# Antibody mutations against a DUF1844 domain-containing protein

The target was a DUF1844 domain-containing protein from the FCB group.

Target sequence: MPVDKDLFLQLVIMFQTAAYQQMGKVKNPLTDKMEKDLAQAQFSIDMLGMLEEKTKGNLSEEEKKYLELALYELRMNYLDEVKKEGEGKSTETEKSS

Starting antibody Fv, numbered sequentially along each chain: VH: QVQLVQSGAEVKKPGSSVKVSCKASGGSISKYVISWVRQAPGQGLEWMGWIISRYDIENYAQKFQGRVIITADESSNTAYMELNSLKSEDTAVYYCAKNKSDDGGKLLWDALNPFDIWGQGTMVTVSS VL: DIVLTQTPLSLPVSLGDQASISCRSSQSLNLNGFVDLLHWYLQKPGQSPKLLIYKASNRYSGVPDRFSGSGSGTDFTLKISRVEAEDLGVYFCSQNSFLSPQTFGAGTKLELK

Modelled complex:
Amino acid sequence: MPVDKDLFLQLVIMFQTAAYQQMGKVKNPLTDKMEKDLAQAQFSIDMLGMLEEKTKGNLSEEEKKYLELALYELRMNYLDEVKKEGEGKSTETEKSS
Amino acid sequence: QVQLVQSGAEVKKPGSSVKVSCKASGGSISKYVISWVRQAPGQGLEWMGWIISRYDIENYAQKFQGRVIITADESSNTAYMELNSLKSEDTAVYYCAKNKSDDGGKLLWDALNPFDIWGQGTMVTVSS
Amino acid sequence: DIVLTQTPLSLPVSLGDQASISCRSSQSLNLNGFVDLLHWYLQKPGQSPKLLIYKASNRYSGVPDRFSGSGSGTDFTLKISRVEAEDLGVYFCSQNSFLSPQTFGAGTKLELK
């Protein structure tokens, strides 16, 4: 009952945390470095998307809503980080847009 | 910068309900996770739940599930905590607090952050 | 629920003393190897709590550097290198992992001898 609900949300939070760390928005306290890896961030987000698809019809309304919002937030942040990386590679020609 | 101002003290009878308001200024409540925490006289702090008004989602401590309702009104920039079926054990100071925000756009994750801005507290006394 | 046990419950000091407060958690507060979700607050008489240290060791903005936090997993410490009058009050540790209800320690009252 509550343990099963807690375990599913724990799994979502694990991928959510990994994705934010891979986007450089959550610090890894076990290392002196913050490594940004947007390819891995995308993979973590895609795993949550797969979980949403595979669990369709099997989640409580609370679990479903949390997962939907977590994916929305992660995807918005991912797109923002991809934009920042593209601006960093593009020098003066794209700064005005 | 952000300030949270709560409604005034209340005296209630057992079995009744109380609704405490928490008005934000210096920022929009839709950008924050707002939590409610209470403190019985001479006791420690007890978390009751949070709201993320932007997503219309709430999370409650199991102890209060079914008795507490946390809401927000973005037009008045105010969050509310309603506690029903009051008992003498509910006598406490009730605080609203904002979870610390590091980066914009990760409100669900910000719910794991501590409380960096607190309201002044609202004393609720439940007596027969 | 995750229980946070603070020791001591009362800590009498003289101004200028070092002070050390322990918080022990019934379960690890380490979130997947990324961060320890343990925080420290000071509540002065008649005031709301104020954030001092977040995520075990990070000082909140405006907190003097005489405050430091350390520890990981289940054992955490708040240290004050030189107690000042404005530091008197009750110190609470807290955890706010999404995995259980957020909880607080019982508090440690820092008071003058």

All structures and outcomes here were computed, and none was measured.

1. The first step combined heavy-chain Arg54Met and Leu108Lys with light-chain Gly33Val, and predicted affinity fell sharply below that of the parent, the starting antibody. The variant could not be placed reliably on the target. In the parent, heavy-chain Leu108 in CDR-H3 lay against the helical target residues Tyr66, Leu69 and Ala70, whereas the other mutated positions made little or no contact. Putting a charge on that hydrophobic patch was a plausible cause.

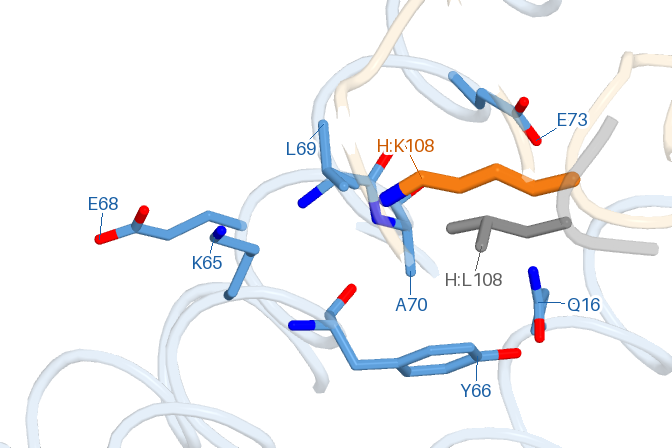
Heavy-chain Leu108Lys laid onto the parent's pose near target Tyr66, Leu69 and Ala70, with the old side chain gray, the new one orange and the target blue. The close-ups each come from a single predicted structure, whose polar contacts are dashed; the text goes by what most predictions agree on, which may be fewer bonds.

2. With heavy-chain Leu112Val and light-chain Phe34Pro, the modelled interface deteriorated badly. Light-chain Phe34 in CDR-L1 had rested on target Thr17 and Gln21, but proline only grazed Gln21 and Pro29. Heavy-chain Val112 gave up a faint contact with target Ile13, the antibody shifted, and light-chain Asn32 left target Met14. Losing the broad aromatic face probably contributed.

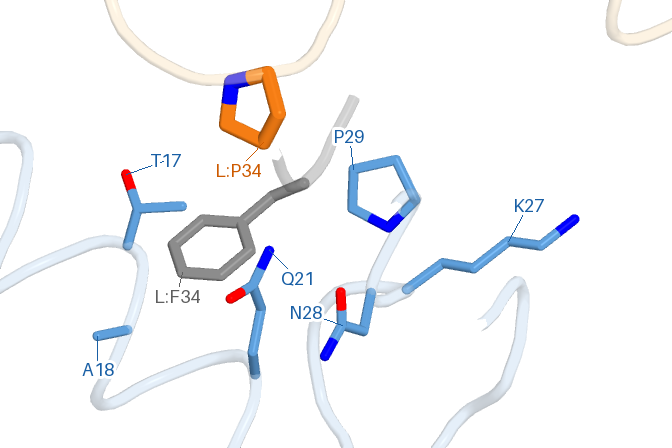
Light-chain Phe34Pro near target Thr17, Gln21 and Pro29.

3. Heavy-chain Ile57Tyr, made alone in CDR-H2, increased predicted affinity. Tyrosine met target Lys65 and Leu69 as isoleucine had, and neighboring heavy-chain Asp56 gained a backbone hydrogen bond with Lys65. The ring may have seated the loop better against these largely aliphatic side chains. This variant became the parent.

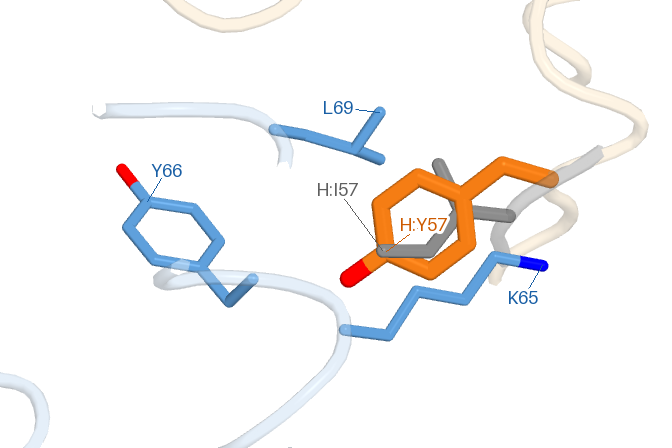
Heavy-chain Ile57Tyr beside target Lys65, Tyr66 and Leu69.

4. A variant bearing heavy-chain Tyr55Ser, Lys106Glu and Trp109His was predicted to bind far more weakly, and it had no dependable modelled position. In the parent, Tyr55 covered target Leu69, Tyr72 and Glu73 and hydrogen-bonded to Glu73. Heavy-chain Lys106 touched target Tyr20, while heavy-chain Trp109 spanned target Gln16, Thr17, Tyr20 and Val26. Shrinking both aromatics while reversing a charge likely removed too much support.

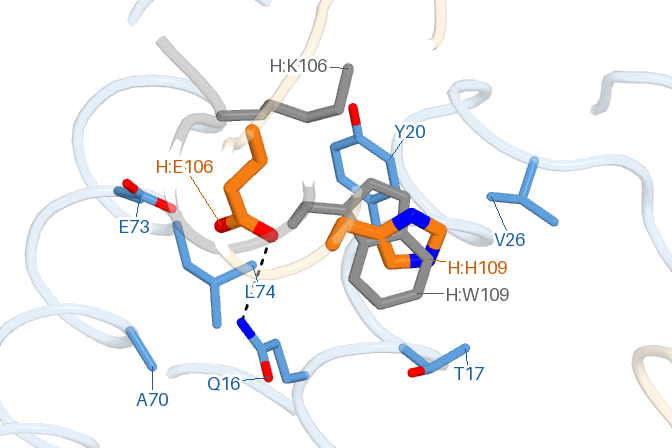
Heavy-chain Lys106Glu and Trp109His near target Thr17, Tyr20, Val26 and Glu73.

5. Heavy-chain Tyr55Trp and Lys106Glu, together with light-chain Gln27Arg, decreased predicted affinity. The tryptophan preserved most of the tyrosine's contacts, including the hydrogen bond to target Glu73, and light-chain position 27 stayed clear of the target. Heavy-chain Glu106 traded target Tyr20 for a hydrogen bond to target Asn77 but sat close to Glu73. Repulsion between the acids may have outweighed that bond.

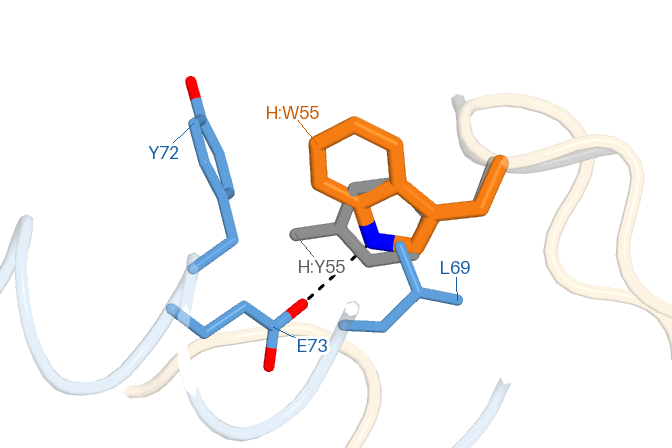
Heavy-chain Tyr55Trp beside target Leu69, Tyr72 and Glu73.

6. The modelled interface deteriorated when heavy-chain Tyr57Phe and Trp109Gly were joined by light-chain Phe34His. Heavy-chain Phe57 extended its reach to target Glu62 and Tyr66, and light-chain Leu31 and Asn32 made new contacts with target Met14. However, glycine vacated most of the tryptophan's site, and histidine only brushed target Gln21. Uncovering the surface around target Thr17 and Tyr20 seemed the likeliest cost.

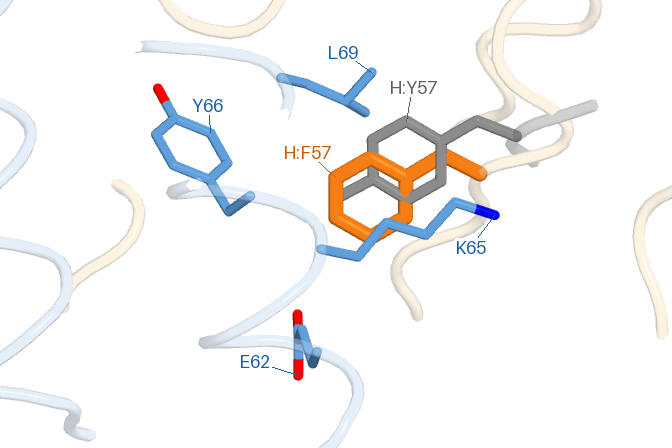
Heavy-chain Tyr57Phe near target Glu62, Lys65, Tyr66 and Leu69.

7. Light-chain Leu31Tyr, Leu99Ile and Gln102Leu left predicted affinity about the same. Position 31 moved from target Ile13 to Gln10, position 99 moved from target Gln10 and Ile13 to Leu9 and Tyr66, and position 102 remained outside the interface. Contacts appeared to be exchanged without net benefit, and the parent was retained.

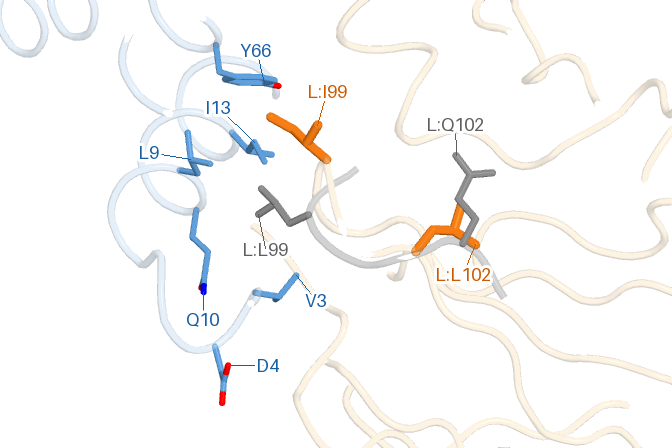
Light-chain Leu99Ile and Gln102Leu with target Leu9, Gln10, Ile13 and Tyr66.

8. Pairing heavy-chain Gly105Leu with light-chain Asn32Phe gave a variant predicted to bind more tightly. Heavy-chain position 105 kept its backbone hydrogen bond with target Asn77. Light-chain Phe32 touched target Gln10 as well as Met14, although light-chain Phe34 slipped off target Gln21. A nonpolar ring plausibly suited the methionine better than an amide did, but neither mutation was tested alone. Both were carried forward.

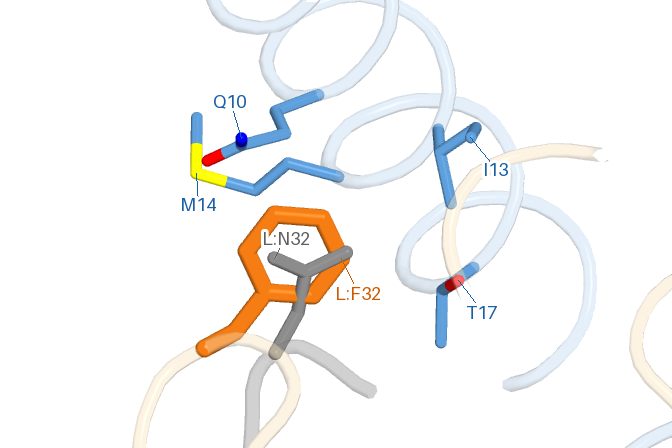
Light-chain Asn32Phe near target Gln10, Ile13 and Met14.

9. Predicted affinity dropped steeply with heavy-chain Leu105Arg and Leu108Ser plus light-chain Phe32Tyr. Arginine reached target Asp80, and tyrosine hydrogen-bonded to the backbone of target Gln10. Serine, however, abandoned the patch formed by target Tyr66, Leu69 and Ala70. Heavy-chain Asp103 also lost its salt bridge to target Lys25, and heavy-chain Trp109 left target Val26. The new polar contacts apparently could not replace the nonpolar packing.

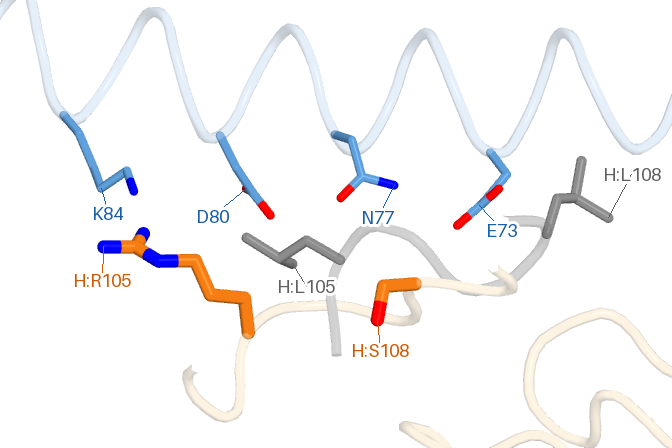
Heavy-chain Leu108Ser and Leu105Arg near target Glu73, Asn77 and Asp80, with the parent laid onto the new pose.

10. Heavy-chain Leu105Phe, Lys106Tyr and Leu107Gly made no appreciable difference to the modelled interface. Phenylalanine added contacts with target Tyr72 and Met76, and tyrosine kept target Tyr20 while exchanging Lys25 for Asn77, but the heavy-chain Asp103 salt bridge disappeared. Glycine preserved the backbone hydrogen bond to target Glu73, suggesting that heavy-chain position 107 worked mainly through its main chain. The parent stayed in place.

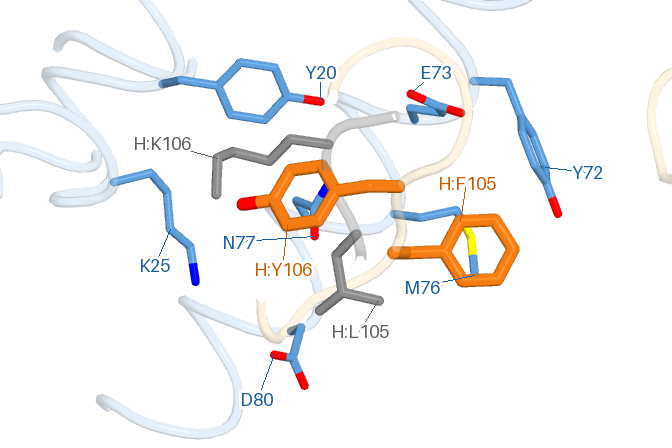
Heavy-chain Lys106Tyr and Leu105Phe near target Tyr20, Tyr72, Met76 and Asn77.

11. Heavy-chain Leu108Tyr, with light-chain Phe32Leu and Phe34Tyr, was predicted to bind much more weakly. Heavy-chain Tyr108 retained target Tyr66 and Leu69 but lost Ala70, and heavy-chain Tyr57 came off Leu69. Light-chain Leu32 kept the old contacts and added target Ile13, whereas light-chain Tyr34 scarcely reached target Thr17. Either tyrosine may have fitted poorly where a smaller, wholly nonpolar residue had sat.

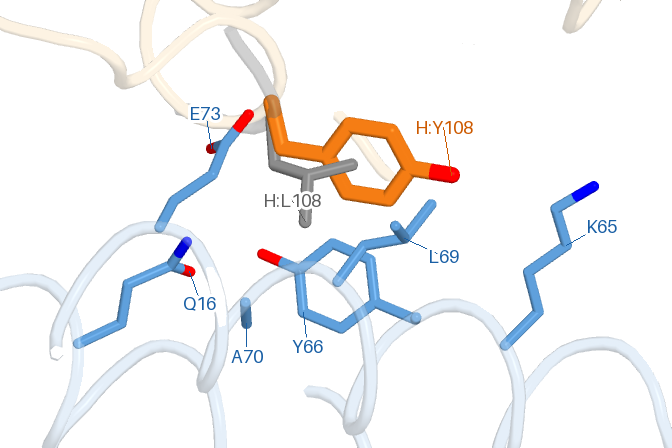
Heavy-chain Leu108Tyr near target Tyr66, Leu69, Ala70 and Glu73.

12. The modelled interface improved with heavy-chain Ser101Thr, Lys106Gly and Leu112Tyr. Position 101 made no lasting contact, glycine surrendered most of lysine's contact with target Tyr20 and Lys25, and the new tyrosine settled against target Tyr66. Heavy-chain Leu105 now met target Tyr20, and heavy-chain Tyr57 hydrogen-bonded to target Glu62. These gains seemingly outweighed several losses, including the heavy-chain Asp103 salt bridge. Glycine may have let the loop resettle, though its share could not be separated. All three mutations entered the parent.

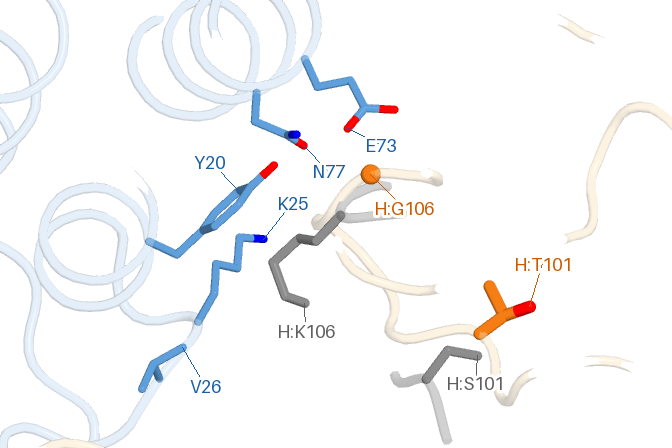
Heavy-chain Lys106Gly and Ser101Thr with target Tyr20, Lys25 and Glu73.

13. Heavy-chain Asp110Asn and Ala111Ile, accompanied by light-chain Ser100Tyr, increased predicted affinity. Heavy-chain Asn110 stayed off the target, and heavy-chain Ile111 only skimmed target Tyr66. Light-chain Tyr100 in CDR-L3 leaned on target Asp4, a loop residue that serine had hardly reached. Target Tyr66 also gained a hydrogen bond from heavy-chain Tyr112 and contact with light-chain Phe98, which left target Ile13. Fuller enclosure of Tyr66 may have helped, and the set became the new parent.

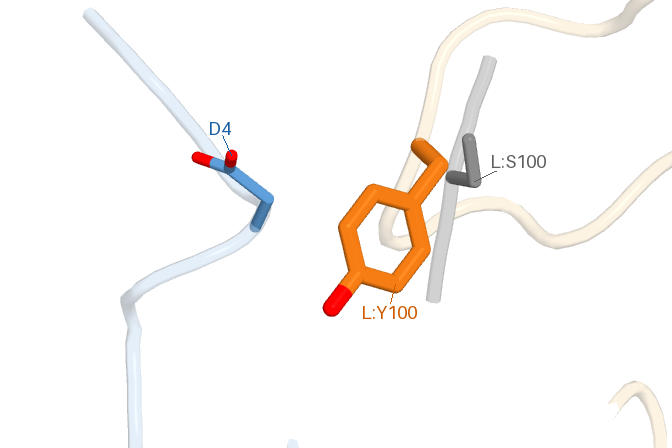
Light-chain Ser100Tyr beside target Asp4.

14. Predicted affinity held roughly level after heavy-chain Tyr112Phe and light-chain Phe98Met and Tyr100Phe. The hydrogen bond to target Tyr66 and the contact with target Asp4 both vanished, while heavy-chain Phe112 and light-chain Met98 each reached target Ile13. Methionine also stayed against Tyr66. Nonpolar contact may have compensated, so neither hydroxyl appeared essential. The parent was kept.

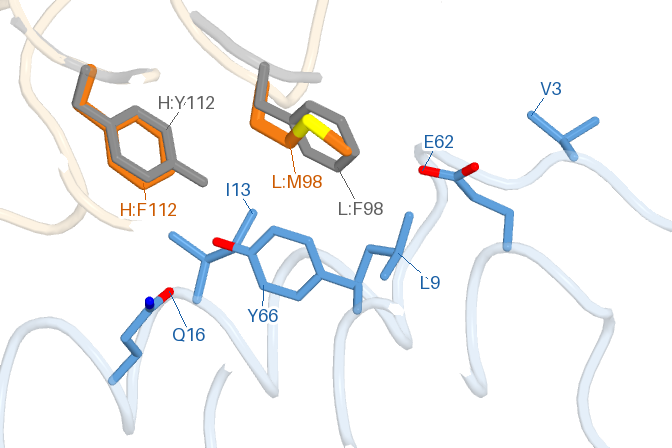
Light-chain Phe98Met and heavy-chain Tyr112Phe near target Ile13, Glu62 and Tyr66.

15. Combining heavy-chain Gly104Gln and Leu108Gly with light-chain Leu99Tyr caused a large decrease in predicted affinity, leaving no trustworthy model of the complex. In the parent, heavy-chain Gly104 made a backbone hydrogen bond with target Lys25, and light-chain Leu99 touched target Gln10 and Ile13. Either site might have been crowded, but removing the heavy-chain Leu108 side chain echoed steps 1, 9 and 11.

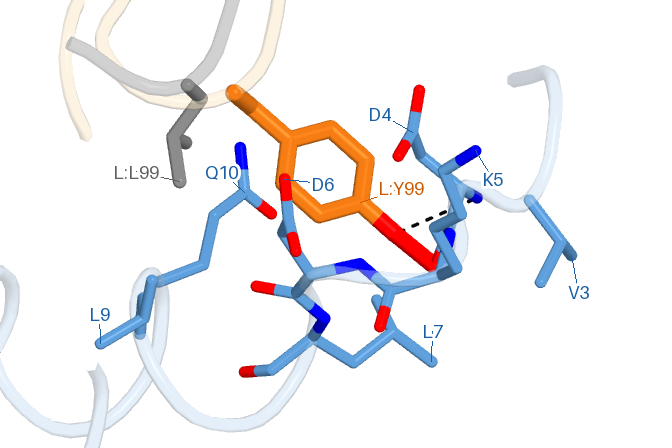
Light-chain Leu99Tyr near target Asp4, Leu9 and Gln10.

16. Light-chain Leu99Ile alone left the modelled interface about as good as the parent's. Isoleucine maintained contact with target Gln10 and Ile13 and added Leu9. Target Glu62 gained a hydrogen bond from heavy-chain Asn59 but lost packing with heavy-chain Tyr57. Either branched hydrophobic residue seemed adequate, and leucine was retained.

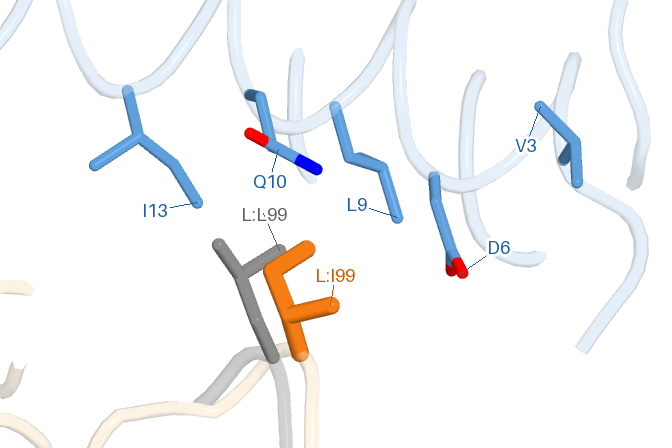
Light-chain Leu99Ile beside target Leu9, Gln10 and Ile13.

17. The single mutation light-chain Phe32Ile produced no clear change in predicted affinity. Isoleucine kept target Ile13 but released Gln10 and Met14, while heavy-chain Tyr112 picked up Ile13. The site therefore did not seem to require a ring, although phenylalanine remained in the parent.

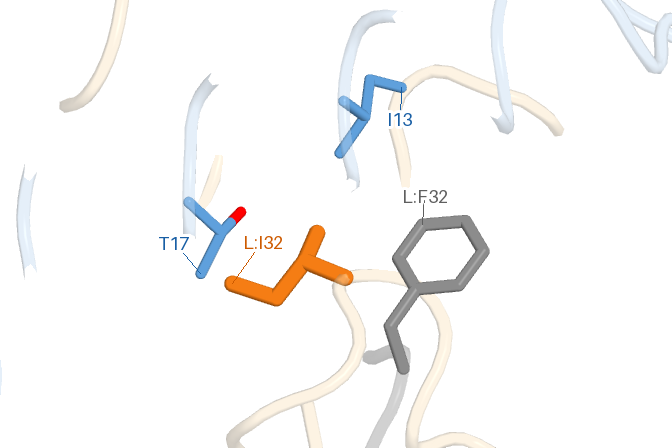
Light-chain Phe32Ile near target Ile13 and Thr17, with the parent laid onto the new pose.

18. With heavy-chain Tyr57Glu and Gly106Gln, the antibody was predicted to bind more weakly. Glutamate still touched target Lys65 and Leu69 but lost the hydrogen bond to target Glu62, an unsuitable partner for another acid. Glutamine replaced glycine's backbone hydrogen bond to target Tyr20 with packing. Heavy-chain Leu105 gained contacts, but backbone hydrogen bonds from heavy-chain Tyr55 and Asp56 to target Lys65, and from heavy-chain Gly104 to target Lys25, were lost. Both loops may have been unsettled.

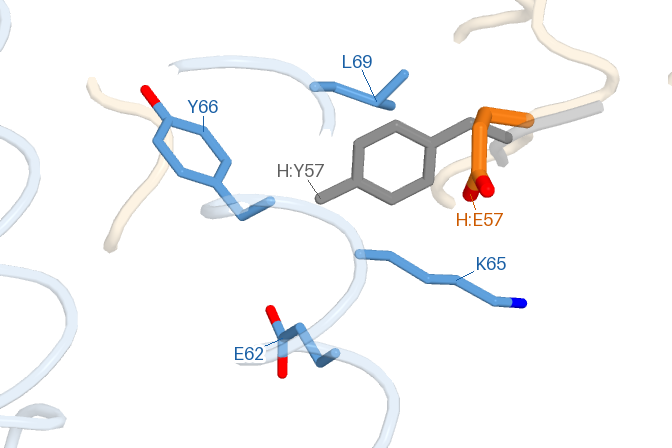
Heavy-chain Tyr57Glu near target Glu62, Lys65 and Leu69.

The best design was the parent established in step 13, with a confidently modelled interface and far higher predicted affinity than the start. It carried heavy-chain Ile57Tyr, Ser101Thr, Gly105Leu, Lys106Gly, Asp110Asn, Ala111Ile and Leu112Tyr, and light-chain Asn32Phe and Ser100Tyr.

Final sequence: VH: QVQLVQSGAEVKKPGSSVKVSCKASGGSISKYVISWVRQAPGQGLEWMGWIISRYDYENYAQKFQGRVIITADESSNTAYMELNSLKSEDTAVYYCAKNKTDDGLGLLWNIYNPFDIWGQGTMVTVSS VL: DIVLTQTPLSLPVSLGDQASISCRSSQSLNLFGFVDLLHWYLQKPGQSPKLLIYKASNRYSGVPDRFSGSGSGTDFTLKISRVEAEDLGVYFCSQNSFLYPQTFGAGTKLELK

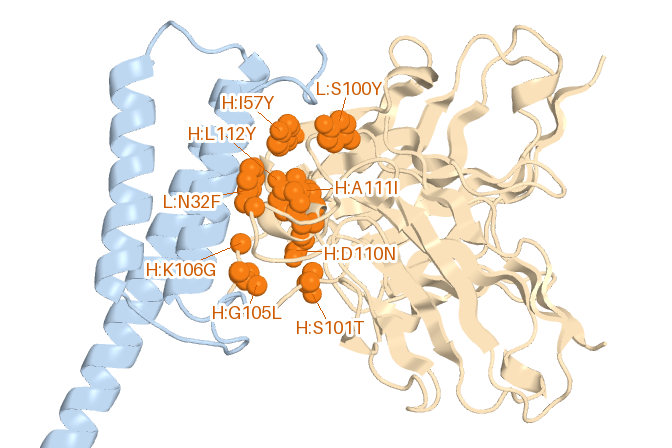
The whole final complex, with the target pale blue, the antibody pale orange and side chains differing from the start as orange spheres.

For this target, the predictions favored nonpolar coverage of two helical stretches. On one, heavy-chain Leu108 covered target Tyr66, Leu69 and Ala70, supported by tyrosines at heavy-chain 55 and 57 that hydrogen-bonded to target Glu73 and Glu62. On the other, heavy-chain Trp109 and light-chain Phe34 covered the surface around target Thr17, Tyr20 and Gln21. More latitude appeared near target Ile13 and Tyr66, where light-chain 32, 98 and 99 accepted alternative hydrophobic residues and heavy-chain 112 accepted tyrosine or phenylalanine. The best design also combined leucine at heavy-chain 105 with glycine at 106, within a loop held by backbone hydrogen bonds to target Tyr20, Lys25 and Glu73.

The predictions argued against replacing heavy-chain Tyr55, Leu108 or Trp109 or light-chain Phe34, and against placing acids near target Glu62 or Glu73. Each of these cautions rested on combined mutations, with the most consistent evidence favoring leucine at heavy-chain 108.